Mutating a minibinder against aminoalkylphosphonic acid N-acetyltransferase

The target is aminoalkylphosphonic acid N-acetyltransferase from Eubacteriales.

Target sequence: MLRLCEPTDGLNIWQINCEDLGYEVPLDLCESQLKKVLKNPEHCIFVYECDGQVVGYIHAQRYDVTYANPLVNVLGLAVKKAYRRNGIGGLLLLMVEDWAREIGAEGIRLNSGARRTAAHAFYEAWGYTCRKEQRNYFKSLID

Starting binder sequence: SEELAEFFKGAIVKFIEEGPIAAFRILKDVYRGSTDPEDRARLLRIMNEFIDLAIELQKKANS

Predicted starting complex, target first:
Amino acid sequence: MLRLCEPTDGLNIWQINCEDLGYEVPLDLCESQLKKVLKNPEHCIFVYECDGQVVGYIHAQRYDVTYANPLVNVLGLAVKKAYRRNGIGGLLLLMVEDWAREIGAEGIRLNSGARRTAAHAFYEAWGYTCRKEQRNYFKSLID
Amino acid sequence: SEELAEFFKGAIVKFIEEGPIAAFRILKDVYRGSTDPEDRARLLRIMNEFIDLAIELQKKANS
């Protein structure tokens, strides 16, 4: 069943992040960040619930820059391996596209990791075009 | 409506012949073309039901 994410979904979101996206972080970090995100009206998270658990989610945000009209950025989209190829990912993406239209965004943009070839095929099948490649730079501000 | 019921029948046939993704694409296109709030809500419920059916069939095929 499709629904909006709730703060109590943290365990299931954490499991998906670890097992399906490869983001191995503490559960309490995931839960704390989720609560912050859900209070922020610039963010939106849809989940698909099946068999008493969240089996997929999509996380999107407003994307405002000074050189384009409003967009929406997809921060994450994942479906548990056992539940893939049943339309869940497509339904989640459709809900973000609806939300984007409701808030006046003109389009959706996202980055997908260079090695996520199944995700690339998914987005292309849904009418997304790869416009450019980008480097991801990071600098720690601790230590 | 009768038009919505006819698309639903078409989606069932597509599901049987080509699988759940093909059926979902039909329902998605009808959803995107609909402006009536009640029809959109009904289409979302139908898409959820098709996904749940697809999941159950996948479980049986894998058991």

All structures and binding outcomes here are computed predictions, not measurements.

Problem: The starting binder is the reference until a design scores above it. How does P20D+R25N+R32Q, all in helix 2, compare?

Solution: It scores far below the reference and is dropped. Binder R25 hydrogen-bonds to the backbone of target A125, whereas the shorter N25 finds no lasting partner, and neither does D20. Neutral Q32 rests on target L94 but gives up the salt bridge to E97. Binder I21, F24 and Q58 also lose contact with target R85, G90 and R84, respectively. Removing the arginines plausibly hurts, though no mutation is isolated.

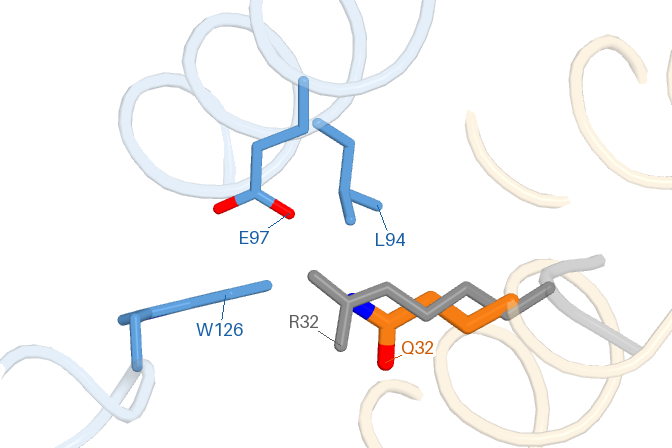
R32Q, with the old side chain in gray, the new one in orange, and target L94, E97 and W126 in blue. Throughout, dashed lines are the polar contacts of just the one model drawn; some don't hold up in repeat predictions, and the text doesn't count them.

Problem: What happens with F24A+R32K+N48Y, spanning helices 2 and 3?

Solution: Predicted affinity is far lower. No reliable binding position emerges, so only the old contacts offer clues. Binder F24 lies against target G90, L91 and W126, a nonpolar patch that alanine probably cannot cover. R32K keeps the charge that pairs with target E97, while N48Y replaces a residue hydrogen-bonded to target L2 and Y48. Any of them could contribute.

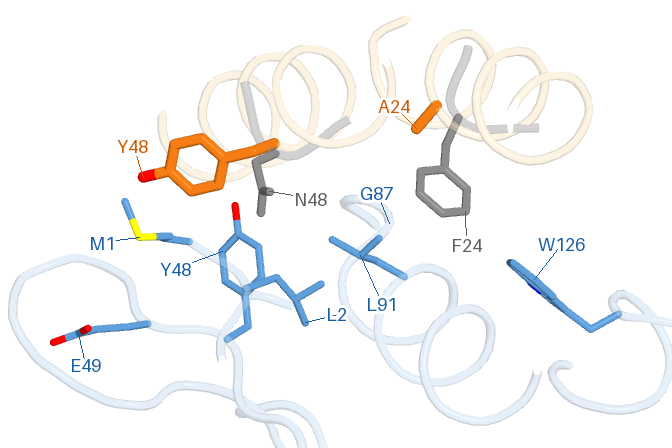
N48Y and F24A overlaid on the reference pose, with target residues including L2, Y48, L91 and W126.

Problem: How does I12G, in helix 1, fare?

Solution: The design scores below the reference. Neither residue has a stable contact with the target, yet binder Y31 loses its packing against target M95. Glycine favors helices poorly and has no side chain to bury, so it may loosen the fold that supports the interface.

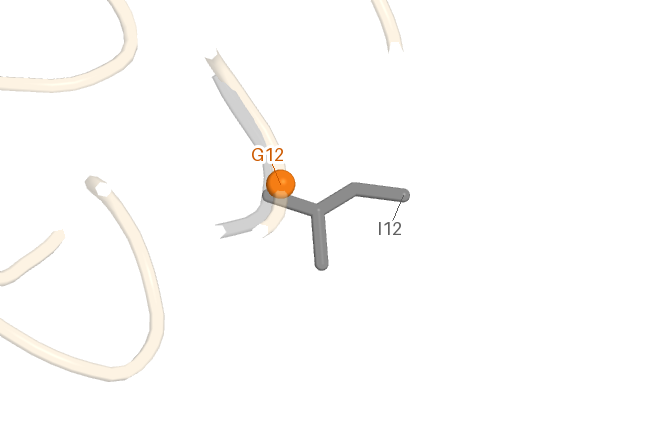
I12G, with no target residue near enough to be drawn.

Problem: What does P20R do in helix 2?

Solution: It leaves predicted affinity far lower. Binder P20 only grazes target R85 and N86, whereas R20 hydrogen-bonds to the R85 backbone, and binder E17 gains a salt bridge with R85. However, binder F24 trades target G90 and L91 for G87. The polar gains apparently fail to repay the displaced ring, and proline may help set the local geometry.

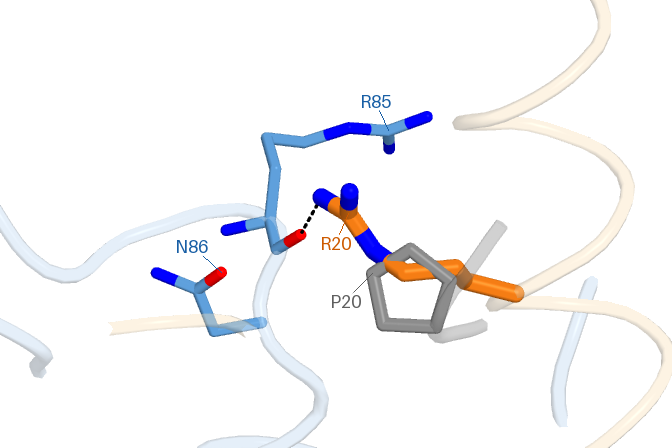
P20R beside target R85 and N86.

Problem: Where does A54P, in helix 3, score?

Solution: It scores far below the reference, and its placement on the target is uncertain. Binder A54 normally sits against target N86. Proline lacks the backbone amide hydrogen needed within a helix, so it probably distorts the segment facing this target loop.

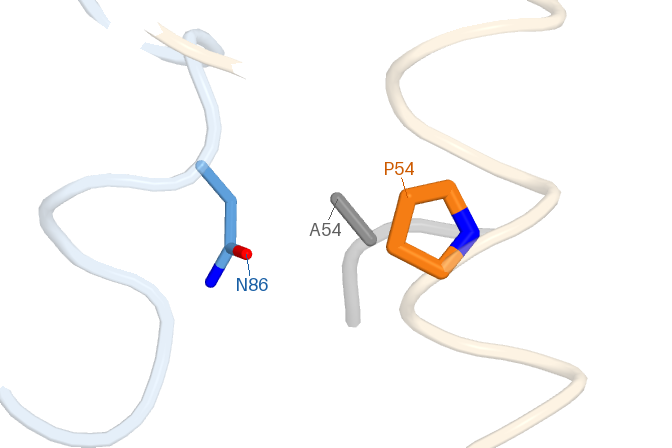
A54P beside target N86.

Problem: How does L44A+I51V+Q58F, all in helix 3, compare?

Solution: Predicted affinity is far lower, with no dependable model of the complex. In the reference, binder L44 touches target M95, I51 nestles among target Y48, G87, I88 and L91, and Q58 hydrogen-bonds to target N86 and the R84 backbone. Smaller side chains at 44 and 51 likely thin the packing, and a phenylalanine side chain cannot replace those hydrogen bonds. Their separate costs are unknown.

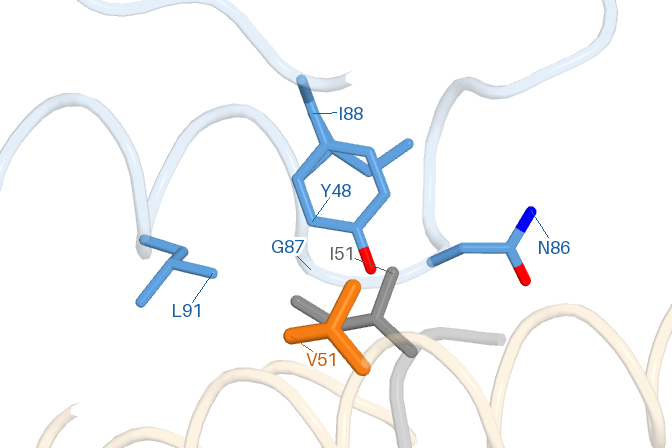
I51V among target Y48, N86, G87, I88 and L91.

Problem: What is the effect of P20Q+R32Y+I51K, across helices 2 and 3?

Solution: The design scores far below the reference and cannot be placed reliably. I51K puts a charge where isoleucine meets the largely nonpolar target Y48, I88 and L91, which is likely costly. The design also removes binder P20 and the arginine that pairs with target E97, so lysine cannot take all the blame.

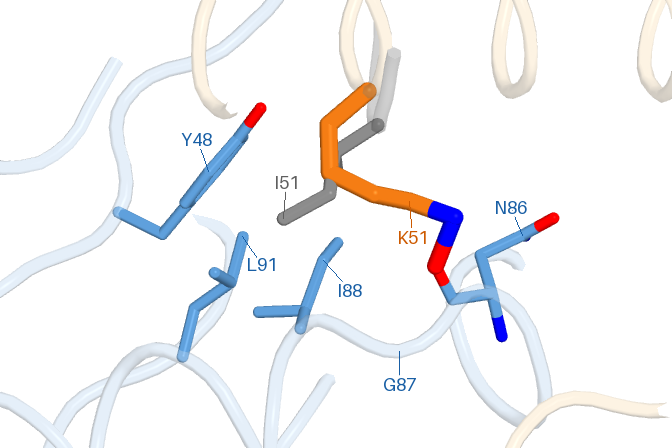
I51K with target Y48, N86, G87, I88 and L91.

Problem: How does M47I, in helix 3, affect predicted affinity?

Solution: It stays about the same, and the reference keeps M47. Methionine touches target L91 and L94, while the shorter, branched isoleucine reaches only L91. This suggests some latitude in the shape of the hydrophobic residue here.

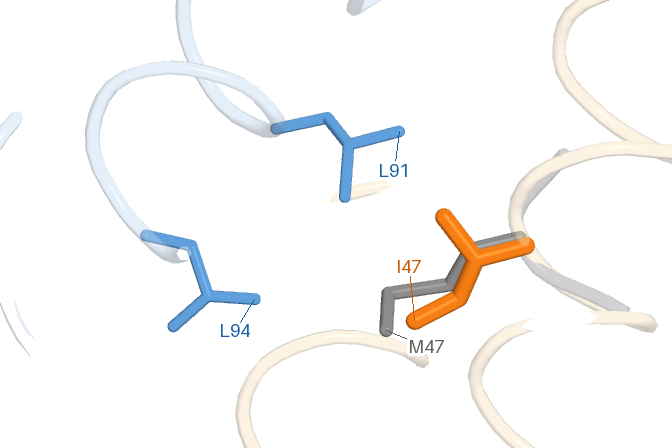
M47I beside target L91 and L94.

Problem: What comes of I16Y+A54R+Q58R, in helices 1 and 3?

Solution: Predicted affinity is far lower. Binder position 16 has no regular target partner before or after. R54 hydrogen-bonds to the backbone of target R85 and N86, and R58 bonds to the R85 backbone instead of R84 while still engaging N86. Binder R32 gains bonds to the backbone of target A125 and W126. Meanwhile, binder I21 leaves target R85, and F24 shifts from target G90 and L91 to G87. As with P20R, lost packing may outweigh added hydrogen bonds.

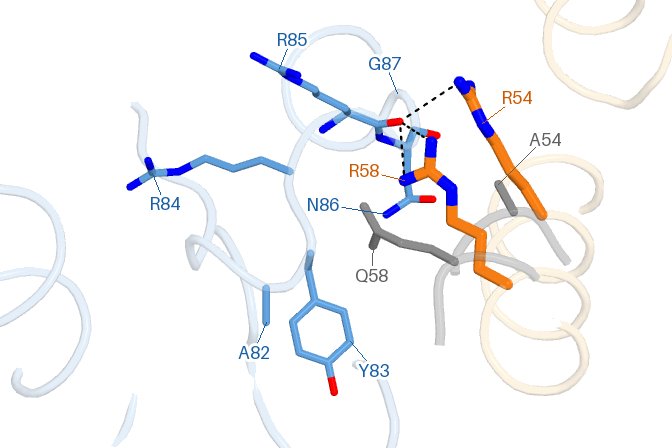
Q58R and A54R alongside target A82 through G87.

Problem: How does I21H+I51V+Q58D, in helices 2 and 3, score?

Solution: It lands far below the reference. Binder H21 stays against target R85 and adds a bond to its backbone, but V51 exchanges target I88 for N86, and D58 merely brushes N86, without glutamine's hydrogen bonds. Binder L44 and N48 gain packing, K28 and Y31 lose some, and R40 approaches the like charge of target R101. The interface seems to shift unfavorably, though no single cause is established.

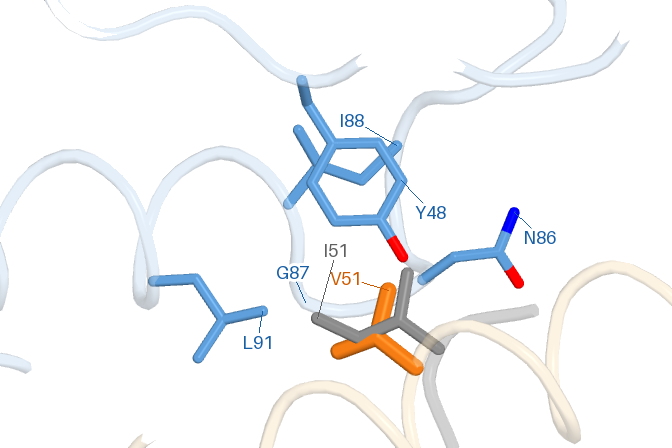
I51V surrounded by target Y48, N86, G87, I88 and L91.

Problem: What does L44F do in helix 3?

Solution: Predicted affinity is lower. Leucine touches target M95, and phenylalanine extends that contact to L2 and L91, but binder Q58 loses its bond to the backbone of target R84. The larger ring may nudge the helix out of position, so touching more surface need not mean fitting better.

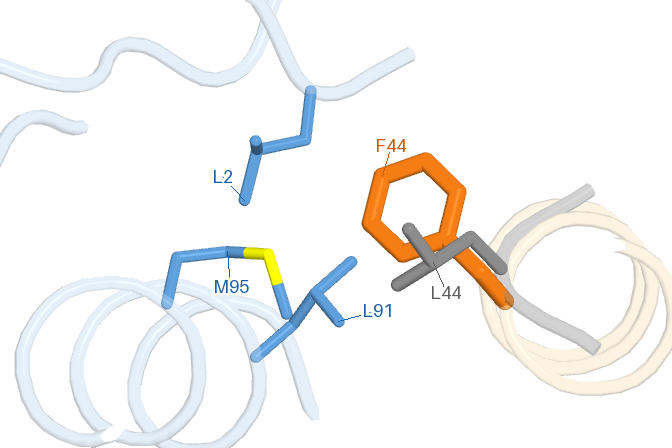
L44F with target L2, L91 and M95.

Problem: How does Y31K, in helix 2, compare?

Solution: It scores far below the reference, with no trustworthy bound arrangement. Binder Y31 lies across target L94, M95 and D98 and hydrogen-bonds to D98. Lysine could in principle pair with that aspartate, but it probably cannot replace a broad ring that covers nonpolar surface while presenting a hydroxyl.

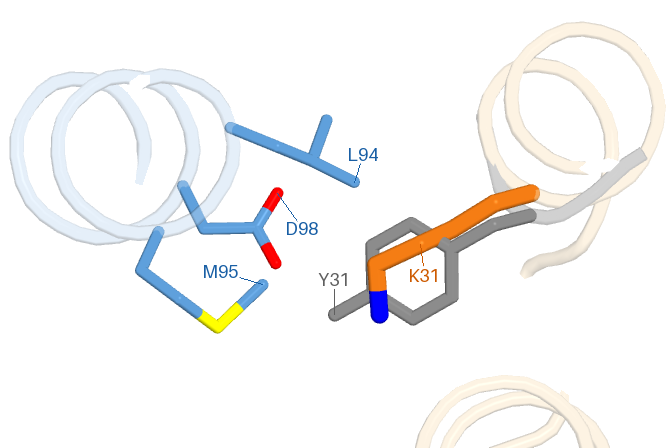
Y31K overlaid on the reference pose, with target L94, M95 and D98.

Problem: What happens with V30R, in helix 2?

Solution: The design scores above the reference and takes its place, so V30R carries forward. Neither valine nor arginine touches the target consistently, and the contacts do not explain the gain.

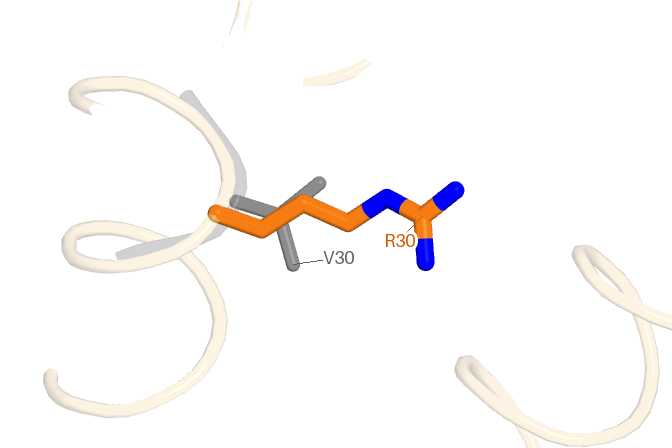
V30R, with no target residue close enough to appear.

Problem: With R30 in place, how does K28A+N48I+Q58R, in helices 2 and 3, fare?

Solution: Predicted affinity is higher, and this design becomes the reference. Binder A28 keeps contact with target W126 but lets go of L94. I48 trades a hydrogen bond to the backbone of target L2 for packing against target Y48. R58 retains the bonds to target N86 and the R84 backbone, adds one to the R85 backbone, and lies along R85 and N86. Arginine's reach and hydrogen-bond donors plausibly suit this loop.

Binder F24 adds target G87, here without giving up G90 or L91, and binder R32 no longer sits near the like charge of target R101. Credit belongs to the combination, especially since Q58R also appears in a design that scores far below its reference.

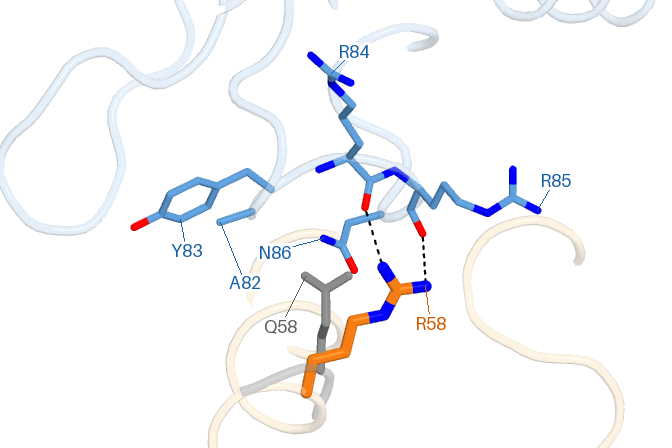
Q58R alongside target A82, Y83, R84, R85 and N86.

Problem: On this reference, what is the effect of R25Q+A28I+Y31V, all in helix 2?

Solution: Predicted affinity is far lower, the binding position is unclear, and the mutations are dropped. In the reference, binder R25 bonds to the backbone of target A125 and, like A28, touches target W126. Glutamine may fall short and isoleucine may crowd the site. Y31V removes the ring and hydroxyl that meet target L94, M95 and D98, a likely contributor given the Y31K result.

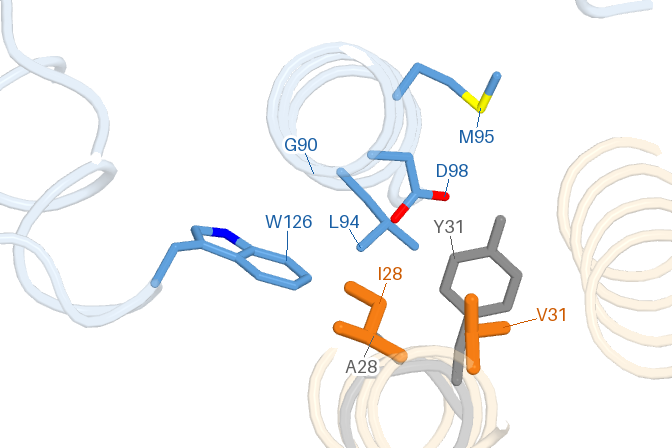
A28I and Y31V with target G90, L94, M95, D98 and W126.

Problem: Where does I21V, in helix 2, score?

Solution: It is about level with the reference, which keeps I21. Isoleucine touches target R85 and N86, while the smaller valine touches only R85, so the extra contact appears to matter little.

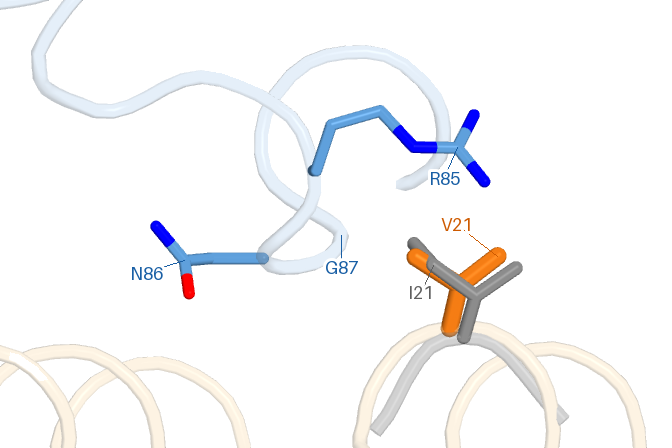
I21V beside target R85, N86 and G87.

The best design overall carries K28A+V30R+N48I+Q58R. It scores far above the starting binder, and its interface is predicted with confidence.

Final binder sequence: SEELAEFFKGAIVKFIEEGPIAAFRILADRYRGSTDPEDRARLLRIMIEFIDLAIELRKKANS

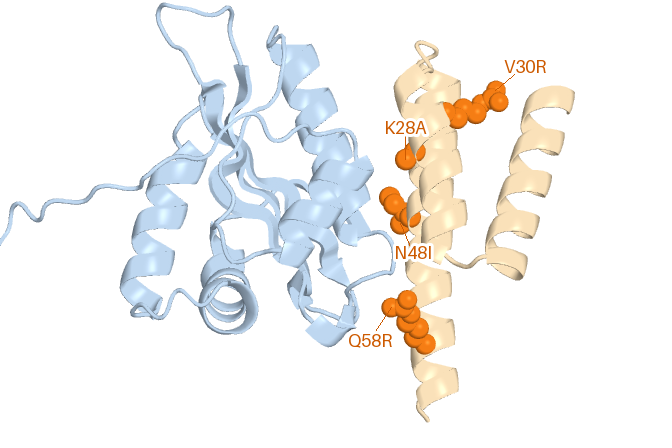
The whole final complex, with the target in pale blue, the binder in pale orange, and the side chains changed by K28A+V30R+N48I+Q58R as orange spheres.

Against this target, the predictions favor a hydrophobic center built from binder helices 2 and 3. Aromatic F24 covers target G87, G90, L91 and W126, while Y31 spans target L94 and M95 and bonds to D98. Aliphatic residues complete the center: binder L44 on target M95, methionine or isoleucine at 47, I48 and I51 around target Y48, and I55 on target C50, Y83 and N86.

Around the edge, they favor long polar side chains that meet a complementary charge or exposed backbone. Binder R32, R40 and K59 pair with target E97, D98 and D51, respectively, while binder R25 reaches target A125 and R58 engages the target loop from R84 to N86. R58 is favored together with A28 and I48, and R30 helps without an evident contact. Binder position 21 accepts isoleucine or valine.

The predictions disfavor replacing binder P20 or Y31, enlarging L44 to phenylalanine, and placing glycine at 12 or proline at 54. Combined mutations suggest, less firmly, avoiding a smaller residue at 24 and a smaller or charged one at 51. Extra hydrogen bonds to the target loop look like a poor trade when they come with F24 moving off target G90 and L91.